# Designing a minibinder for a secreted protein from Actinomycetes

The target is a secreted protein from Actinomycetes: MRRRRWSAGLSVKRTVTWLAVMVAATATSMAVTAGPSFAYPTTAEATSSAGYGYFNGETQILAIHDSHKDGYGVGIIYYRYDLAHTGPYYAWNREGNGTTTYLYLNMPSGTEIKIYACPEQGGLIIENKCGARVFASVPI

The starting binder is: QLKKILEKFEKSKDPKLAAVAAFMLELIKKGPGYLFSMSDIKKAHEKAKKDEKYKEYFKDKTVDEVKGEAEKLFQ

Predicted complex (target, then binder):
């Protein structure tokens, strides 16, 4: 048994579209119109030239895919807003080009994560080459 | 939460889904961390081959086959 109609639908049956808005804390006095109640999407993909990180809020698994081309691997910088020490935290794919590594974070419902994907070399994340930050949440 | 999802799958009437879910529950038993490290997969696979409830599913599977089936649960 490789694929199941009902099992395949259990984690992805819902079609969910959210616009995530994050306003800097000091400037957020003007964000009263947007409100801090905006929910981030429950999935998010952070990309870089060397690969991507994909967070699934339903499982709290961060998938780290190495699509390495120019001698660089992929690293992830992430921040967990459910922790007193929010970050930075680091994760890597160490299995080589074309592979995916999975990191289980086990985050509480209703909590949030910020993620960057970055090239890395020799275990060192090249932070000035990270892609754009993305945010995601764990559903209630 | 991943654990709750896997516990629900383990109660499924589909014996293959239940077996793979039980395998994953063993992998996450230690809490957060990288999934599918080769040492963790090998240990969980050896335990699964001895589990009276699931051993028939695992006895003729390679470690790579079990890993592949487990990965499909997250896709």
């Amino acid at each position: 048994m490789r694929r199941r109609r009902w099992s395949a639908g259990l984690s992805v049956k819902r079609t969910v579209t959210w616009l995530a808005v994050m306003v800097a804390a000091t400037a957020t006095s003007m964000a009263v119109t947007a409100g801090p109640s905006f929910a981030y999407p429950t999935t998010a993909e952070a990309t870089s030239s060397a690969g991507y990180g994909y967070f699934n809020g339903e499982t709290q698994i961060l998938a780290i895919h190495d699509s390495h081309k120019d001698g660089y691997g992929v690293g992830i910088i992430y921040y967990r807003y459910d922790l007193a020490h929010t970050g930075p935290y680091y994760a890597w794919n160490r299995e080589g080009n074309g592979t995916t590594t999975y990191l289980y974070l086990n985050m509480p419902s209703g909590t949030e994560i910020k993620i960057y994907a970055c090239p890395e070399q020799g275990g060192l994340i090249i932070e000035n080459k990270c892609g754009a930050r993305v945010f995601a949440s764990v559903p209630i | 939460q991943l654990k709750k999802i896997l516990e629900k799958f383990e109660k499924s009437k589909d014996p293959k889904l239940a077996a793979v879910a039980a395998f994953m529950l063993e992998l996450i038993k230690k809490g957060p961390g990288y999934l599918f490290s080769m040492s963790d997969i090998k240990k969980a696979h050896e335990k699964a081959k001895k589990d009276e409830k699931y051993k028939e599913y695992f006895k003729d599977k390679t470690v790579d086959e079990v890993k592949g089936e487990a990965e499909k649960l997250f896709q």

All structures and outcomes here are computed rather than measured, with each effect judged from a predicted interface.

## The binder's strand and its flanking loops

Would changing Tyr34 to Lys, in the binder's strand, make binding worse or better?

Prediction: Better. Tyr34 lies against target Thr101 and Leu103 and hydrogen-bonds to the backbone of target Trp92, whereas lysine only grazes target Tyr102, Leu103 and Tyr104. The binder shifts: its Phe36 replaces its Leu35 as the backbone partner of target Tyr102, which binder Ile41 now touches too. Leu35 also trades target Ile61 for Leu103. Losing the ring may let the strand settle more favorably. This variant becomes the current lead.

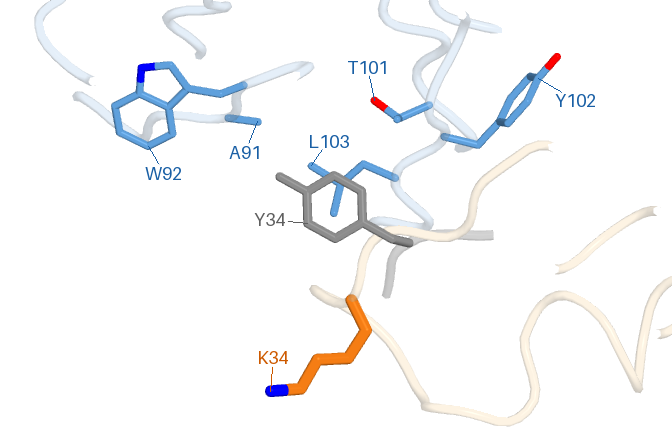
Tyr34 to Lys near target Trp92, Thr101 and Leu103, with the old side chain gray, the new one orange and target residues blue. In every panel, a dashed line is a polar contact in that particular model; the description keeps to bonds found in a majority of the models.

What would you expect from Ser37 to Leu, in the loop after the binder's strand?

Prediction: Much weaker binding, most likely. Leucine keeps serine's contact with target Glu95 and adds target Thr101, but the binder moves. A bulky, oily group may sit poorly beside the charged glutamate.

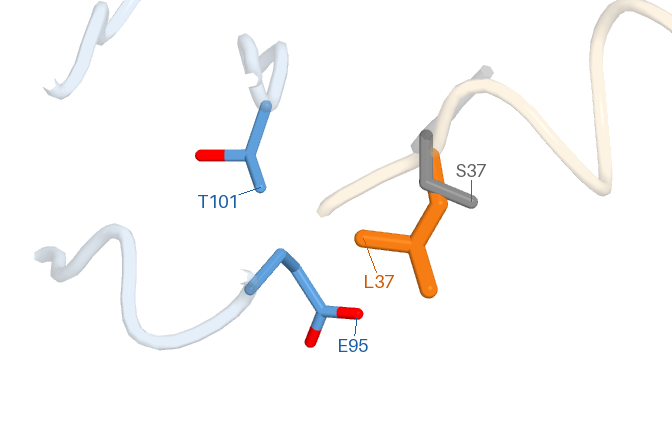
Ser37 to Leu near target Glu95 and Thr101, with the old binder overlaid on the new pose.

Is binding impaired by Lys3 to Arg in the binder's first helix, together with Pro32 to Leu just before its strand?

Prediction: Yes, severely. In the current lead, the Lys3 backbone hydrogen-bonds to target Tyr104, and Pro32 rests on target Tyr104 and Asn106. The variant cannot be placed reliably. Proline's rigidity may matter, but either substitution could be responsible.

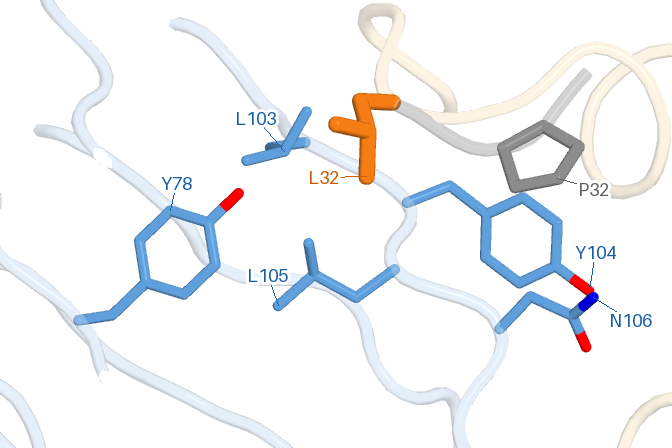
Pro32 to Leu, overlaid on the earlier pose near target Tyr104 and Asn106.

Consider Lys3 to Glu with Ser37 to Thr in the binder. Is the pair worth making?

Prediction: Probably, yes; binding is expected to improve. Glu3 lies against target Tyr104 and hydrogen-bonds to it through the side chain, where Lys3 uses its backbone. Thr37 keeps target Glu95 and adds Thr101, as leucine does, but is smaller and retains a hydroxyl. As the pose adjusts, target Ile61 passes from binder Leu2 to binder Phe36. Neither substitution can be credited alone, and both join the current lead.

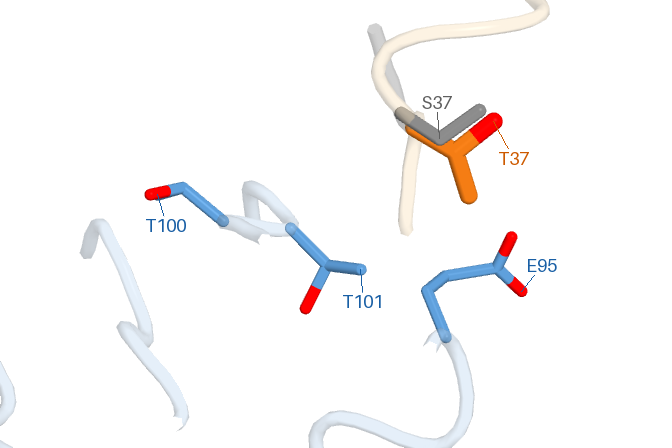
Ser37 to Thr near target Glu95, Thr100 and Thr101.

## Around target Tyr104

Does Leu2 to Phe with Glu3 to Pro, in the binder's first helix, compromise binding relative to the current lead?

Prediction: Yes, greatly. Phe2 still meets target Thr59 and Tyr104, and Pro3 still touches Tyr104, but glutamate's hydrogen bond is gone. Binder Phe36 also loses target Ile61, and binder Phe74 loses target Glu58. The missing bond, the larger ring or proline's constrained backbone could each contribute.

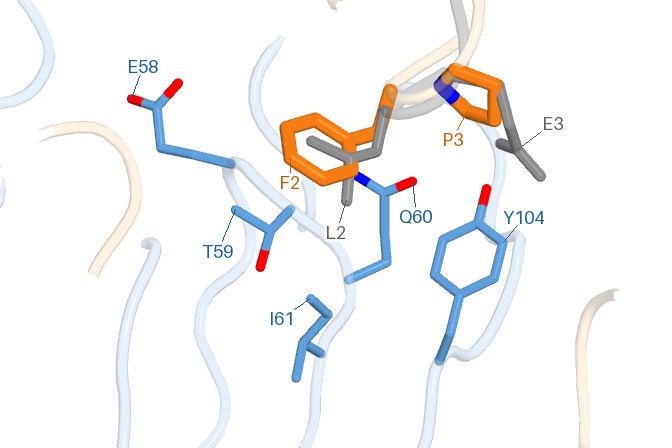
Leu2 to Phe and Glu3 to Pro near target Thr59 and Tyr104, with the old binder overlaid on the new pose.

Would Ile28 to Ala, in the binder's second helix, make binding worse or better?

Prediction: Far worse. Ile28 presses against target Tyr104, and with alanine no dependable binding arrangement emerges. A lone methyl group is probably too short to support the aromatic ring.

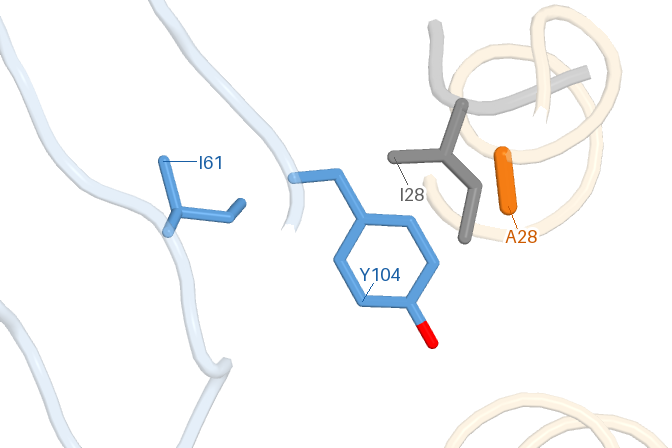
Ile28 to Ala near target Ile61 and Tyr104.

What should happen if we change Gly33 to Tyr in the binder's strand?

Prediction: Expect much weaker binding. Gly33 makes a backbone-to-backbone hydrogen bond with target Tyr104, and the variant's placement is uncertain. Having no side chain, glycine may allow a close approach that tyrosine blocks.

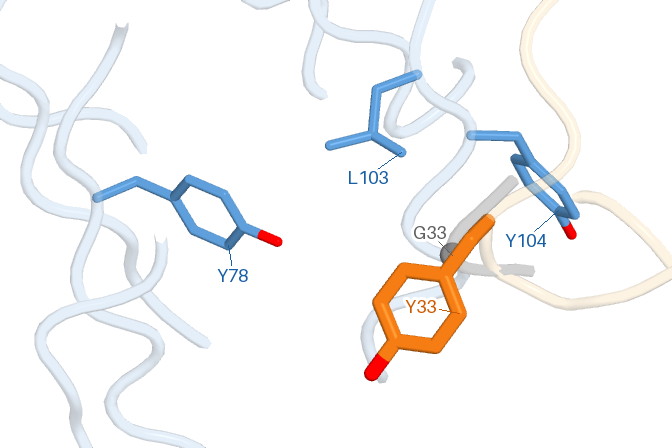
Gly33 to Tyr, overlaid on the earlier pose near target Tyr78, Leu103 and Tyr104.

Is binding impaired by combining Ile28 to Val and Lys34 to Arg in the binder?

Prediction: Yes, impaired. Valine still touches target Tyr104, and arginine, like lysine, only skims the target strand. The binder shifts, and its Leu35 gains target Thr101. These contacts do not explain the decline. A need for bulk at position 28 would fit the alanine result, but arginine may share the blame.

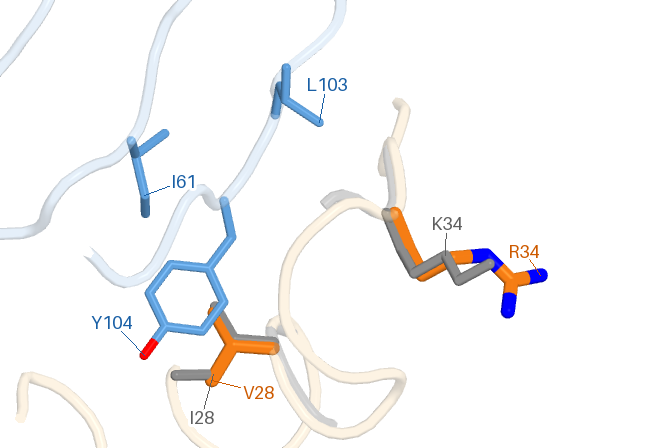
Ile28 to Val and Lys34 to Arg near target Leu103 and Tyr104, with the old binder overlaid on the new pose.

## The target's Glu58–Thr59 loop and the binder's helices

How about Phe74 to Tyr, in the binder's fifth helix: is it worthwhile?

Prediction: Probably not; binding is expected to fall sharply. Phenylalanine rests on target Glu58 and Thr59, while tyrosine, in a shifted pose, keeps only Thr59. The added hydroxyl may be hard to accommodate here.

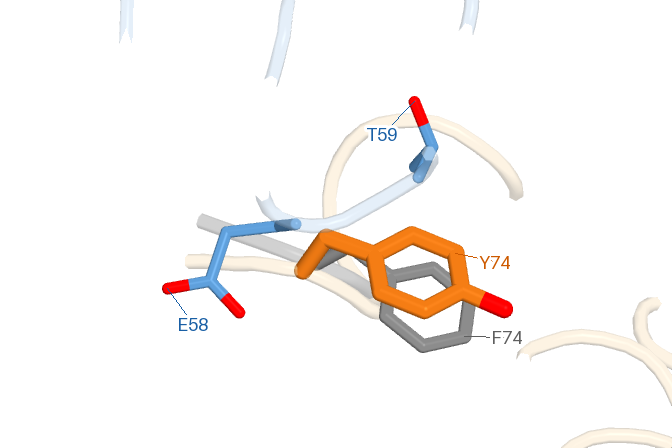
Phe74 to Tyr near target Glu58 and Thr59, with the old binder overlaid on the new pose.

Does Val20 to Leu, in the binder's second helix, compromise binding?

Prediction: No, it is an improvement. Neither residue makes lasting contact with the target, so the interface offers no direct explanation. Leucine may fill the binder's interior better or steady the helix. It is carried into the current lead.

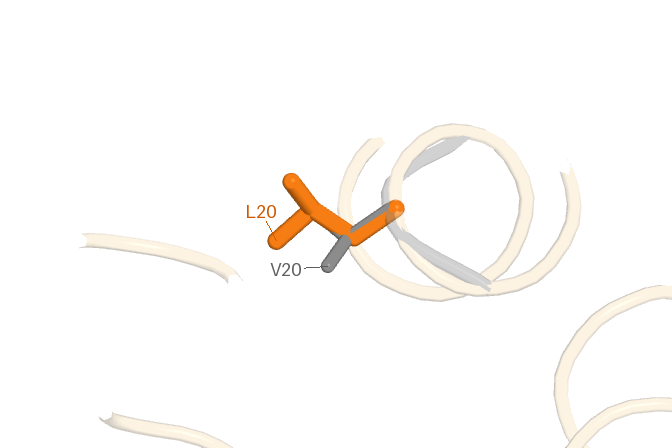
Val20 to Leu, with the old binder overlaid on the new pose and no target residue close enough to draw.

Would Gln75 to Met, at the binder's C-terminus, make binding worse or better?

Prediction: Neither. Glutamine only brushes target Arg3, while methionine reaches target Tyr102 and hydrogen-bonds through its backbone to target Asn56. The shifted binder gains other hydrogen bonds, but its Phe74 stops nestling against target Glu58 and Thr59. Gains and losses may cancel, and the current lead keeps Gln75.

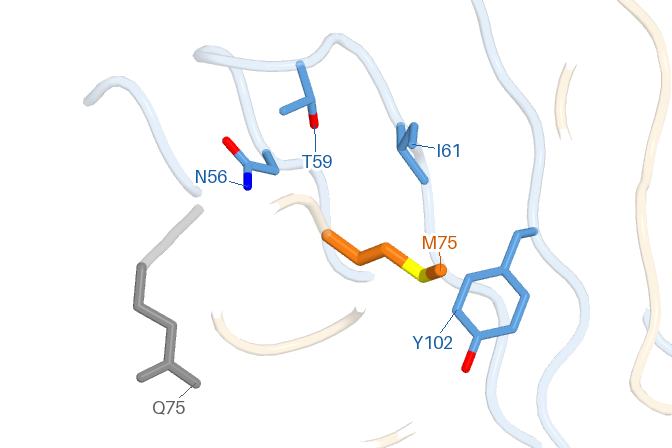
Gln75 to Met near target Asn56 and Tyr102, with the old binder overlaid on the new pose.

What would you expect from Leu27 to Asn with His45 to Phe, in the binder's second and third helices?

Prediction: Probably far weaker binding. Neither original residue consistently touches the target, yet the variant finds no convincing position on it. One or both substitutions may disturb the binder's fold; asparagine, for instance, is a poor helix former.

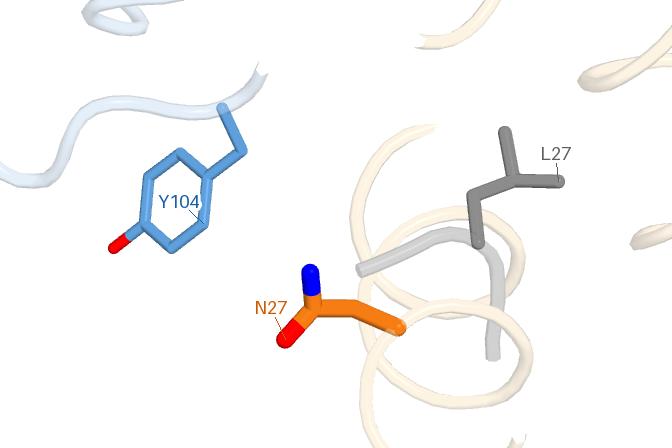
Leu27 to Asn, overlaid on the earlier pose near target Tyr104.

Is binding impaired by Met24 to Ile in the binder's second helix?

Prediction: No, it is roughly preserved. Methionine's faint contact with target Thr59 disappears and the pose shifts. Binder Glu71 gains a hydrogen bond to target Tyr102 as binder Ile41 leaves that residue, and binder Phe74 trades its packing for a backbone hydrogen bond to target Thr59. The exchange appears even, and Met24 stays.

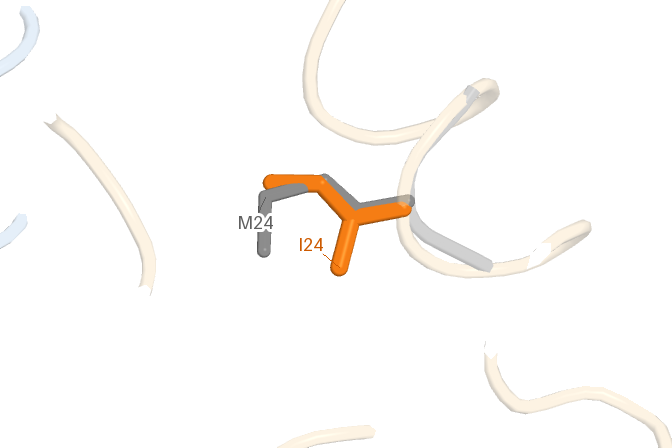
Met24 to Ile, with the old binder overlaid on the new pose and no target residue close enough to draw.

Take Leu35 to Asn in the binder's strand, with Phe74 to Asn in its fifth helix. Worth it?

Prediction: Probably not; a steep fall in binding is expected. Leu35 covers target Leu103, and Phe74 covers target Glu58 and Thr59. With small polar residues at both positions, no trustworthy pose remains. Lost hydrophobic surface is a plausible cause, though the two effects cannot be separated.

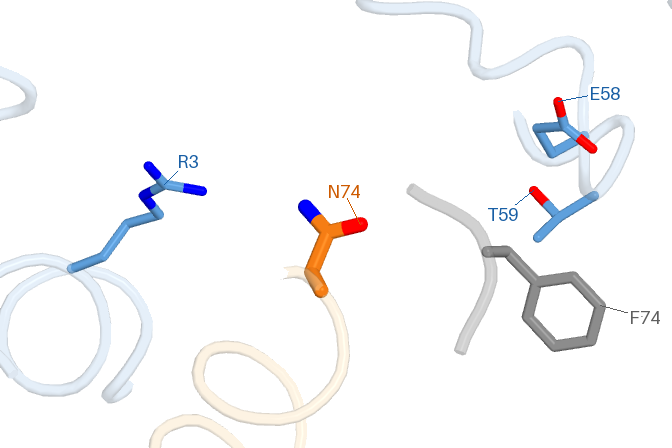
Phe74 to Asn, overlaid on the earlier pose near target Arg3, Glu58 and Thr59.

Now that the current lead carries Leu20, does changing its Phe74 to Tyr compromise binding?

Prediction: Yes, and again heavily. The pose shifts, but this time tyrosine keeps both target Glu58 and Thr59. Losing Glu58 therefore cannot explain both results, and the hydroxyl's bulk or polarity is the likelier problem.

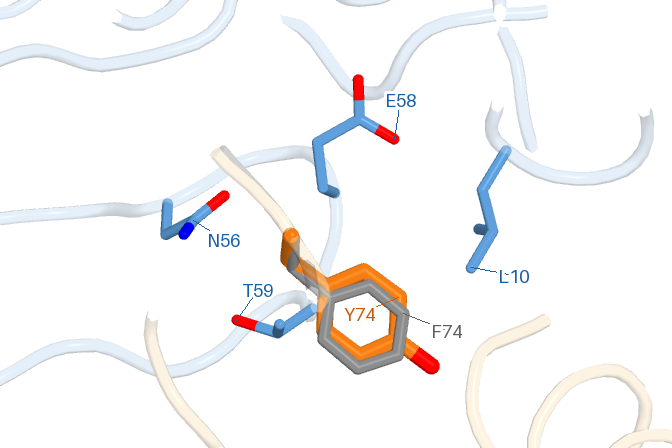
Phe74 to Tyr near target Asn56, Glu58 and Thr59, with the old binder overlaid on the new pose.

Would Leu2 to Ile, in the binder's first helix, make binding worse or better?

Prediction: Much worse. Both isomers touch target Thr59 and Tyr104, so the partners alone do not explain it. The binder does move, suggesting that branching next to the backbone spoils the fit.

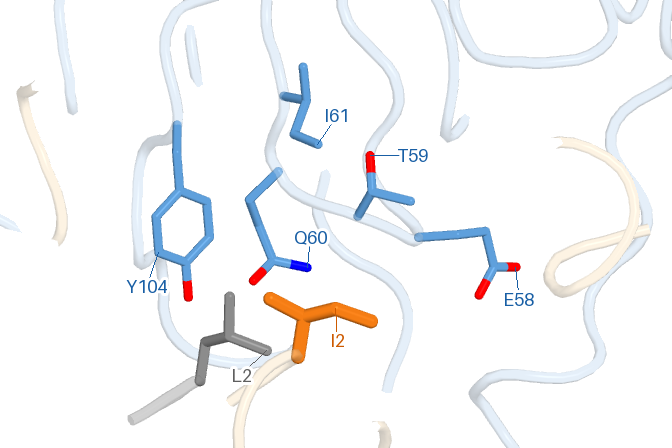
Leu2 to Ile near target Thr59, Ile61 and Tyr104.

What would you expect from Leu17 to Glu with Asp64 to Glu, in the binder's second and fifth helices?

Prediction: Weaker binding, most likely. Neither position holds a stable target contact before or after, although the pose changes. The effect is presumably indirect, perhaps from placing a charge where leucine supports the fold.

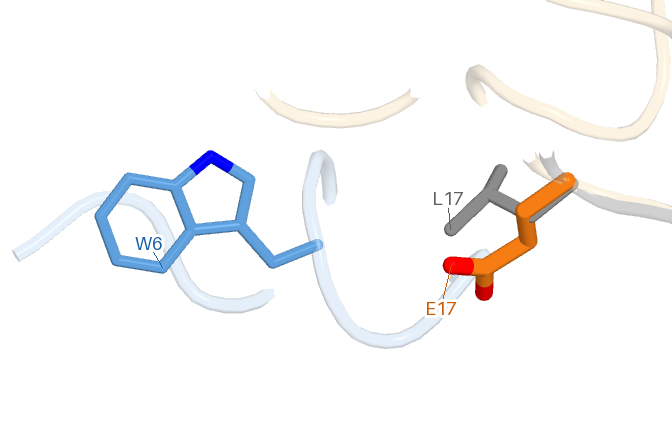
Leu17 to Glu near target Trp6, with the old binder overlaid on the new pose.

Is binding impaired by Gln1 to Asn with Leu2 to Tyr, at the binder's N-terminus?

Prediction: Yes, severely. Gln1 lies against target Pro108 and Ser109 and hydrogen-bonds to Ser109 and Asn106; the shorter asparagine bonds only to Asn106. Tyr2 keeps target Thr59 and Tyr104 and adds a backbone hydrogen bond to target Gln60, but the binder shifts and its Phe74 loses target Glu58. Reduced reach at position 1 or extra bulk at position 2 could be responsible.

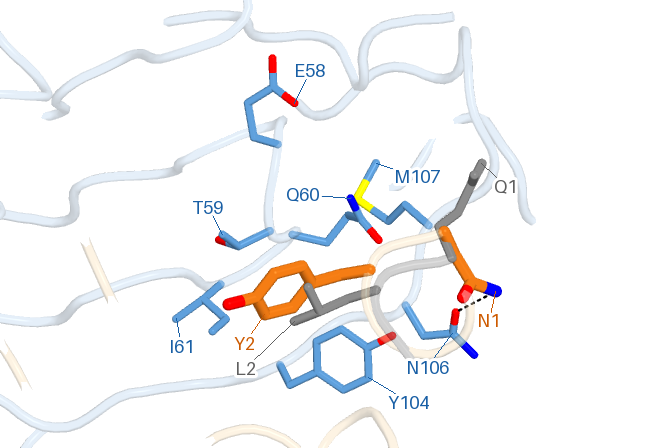
Gln1 to Asn and Leu2 to Tyr near target Thr59, Tyr104 and Asn106, with the old binder overlaid on the new pose.

## The whole interface

The best design combines Lys3 to Glu, Val20 to Leu, Tyr34 to Lys and Ser37 to Thr. Its interface is modelled with confidence, and it is predicted to bind far better than the starting binder.

Its sequence is: QLEKILEKFEKSKDPKLAALAAFMLELIKKGPGKLFTMSDIKKAHEKAKKDEKYKEYFKDKTVDEVKGEAEKLFQ

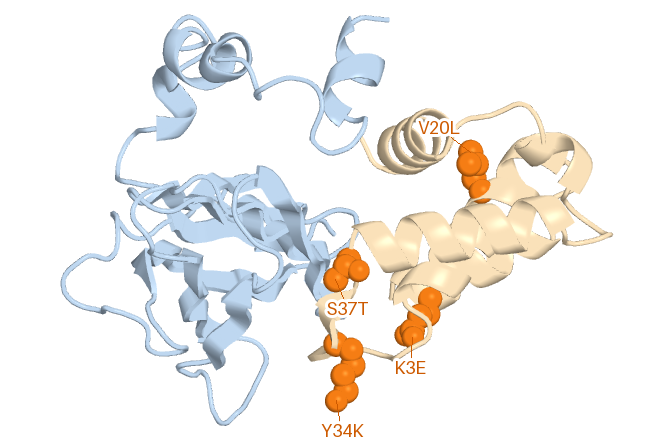
The final complex, with the target pale blue, the binder pale orange and side chains that differ from the start as orange spheres.

The predictions favor a binder strand that pairs with the target's backbone, Gly33 with target Tyr104 and Phe36 with target Tyr102. Hydrophobic side chains support it: binder Leu35 on target Leu103, Phe36 on target Ile61 and Tyr102, and Ile41 on target Tyr102. Lysine is preferred to tyrosine at binder position 34, and a small hydroxyl-bearing residue to leucine at 37.

They also favor surrounding target Tyr104 with the binder's aliphatic Leu2 and Ile28, rigid Pro32 and hydrogen-bonding Glu3. At the ends of the binder, polar Gln1 reaches the target's Asn106–Ser109 loop, and the plain ring of Phe74 suits target Glu58 and Thr59. Away from the interface, leucine is preferred to valine at binder position 20.

The predictions argue against tyrosine at binder positions 33 and 74, alanine at 28 and isoleucine at 2. Paired substitutions also caution, less directly, against aromatic residues at 2 and polar replacements for the binder's leucines at 17, 27 and 35. Extra contacts alone do not ensure better predicted binding; the shape of each side chain appears to matter more.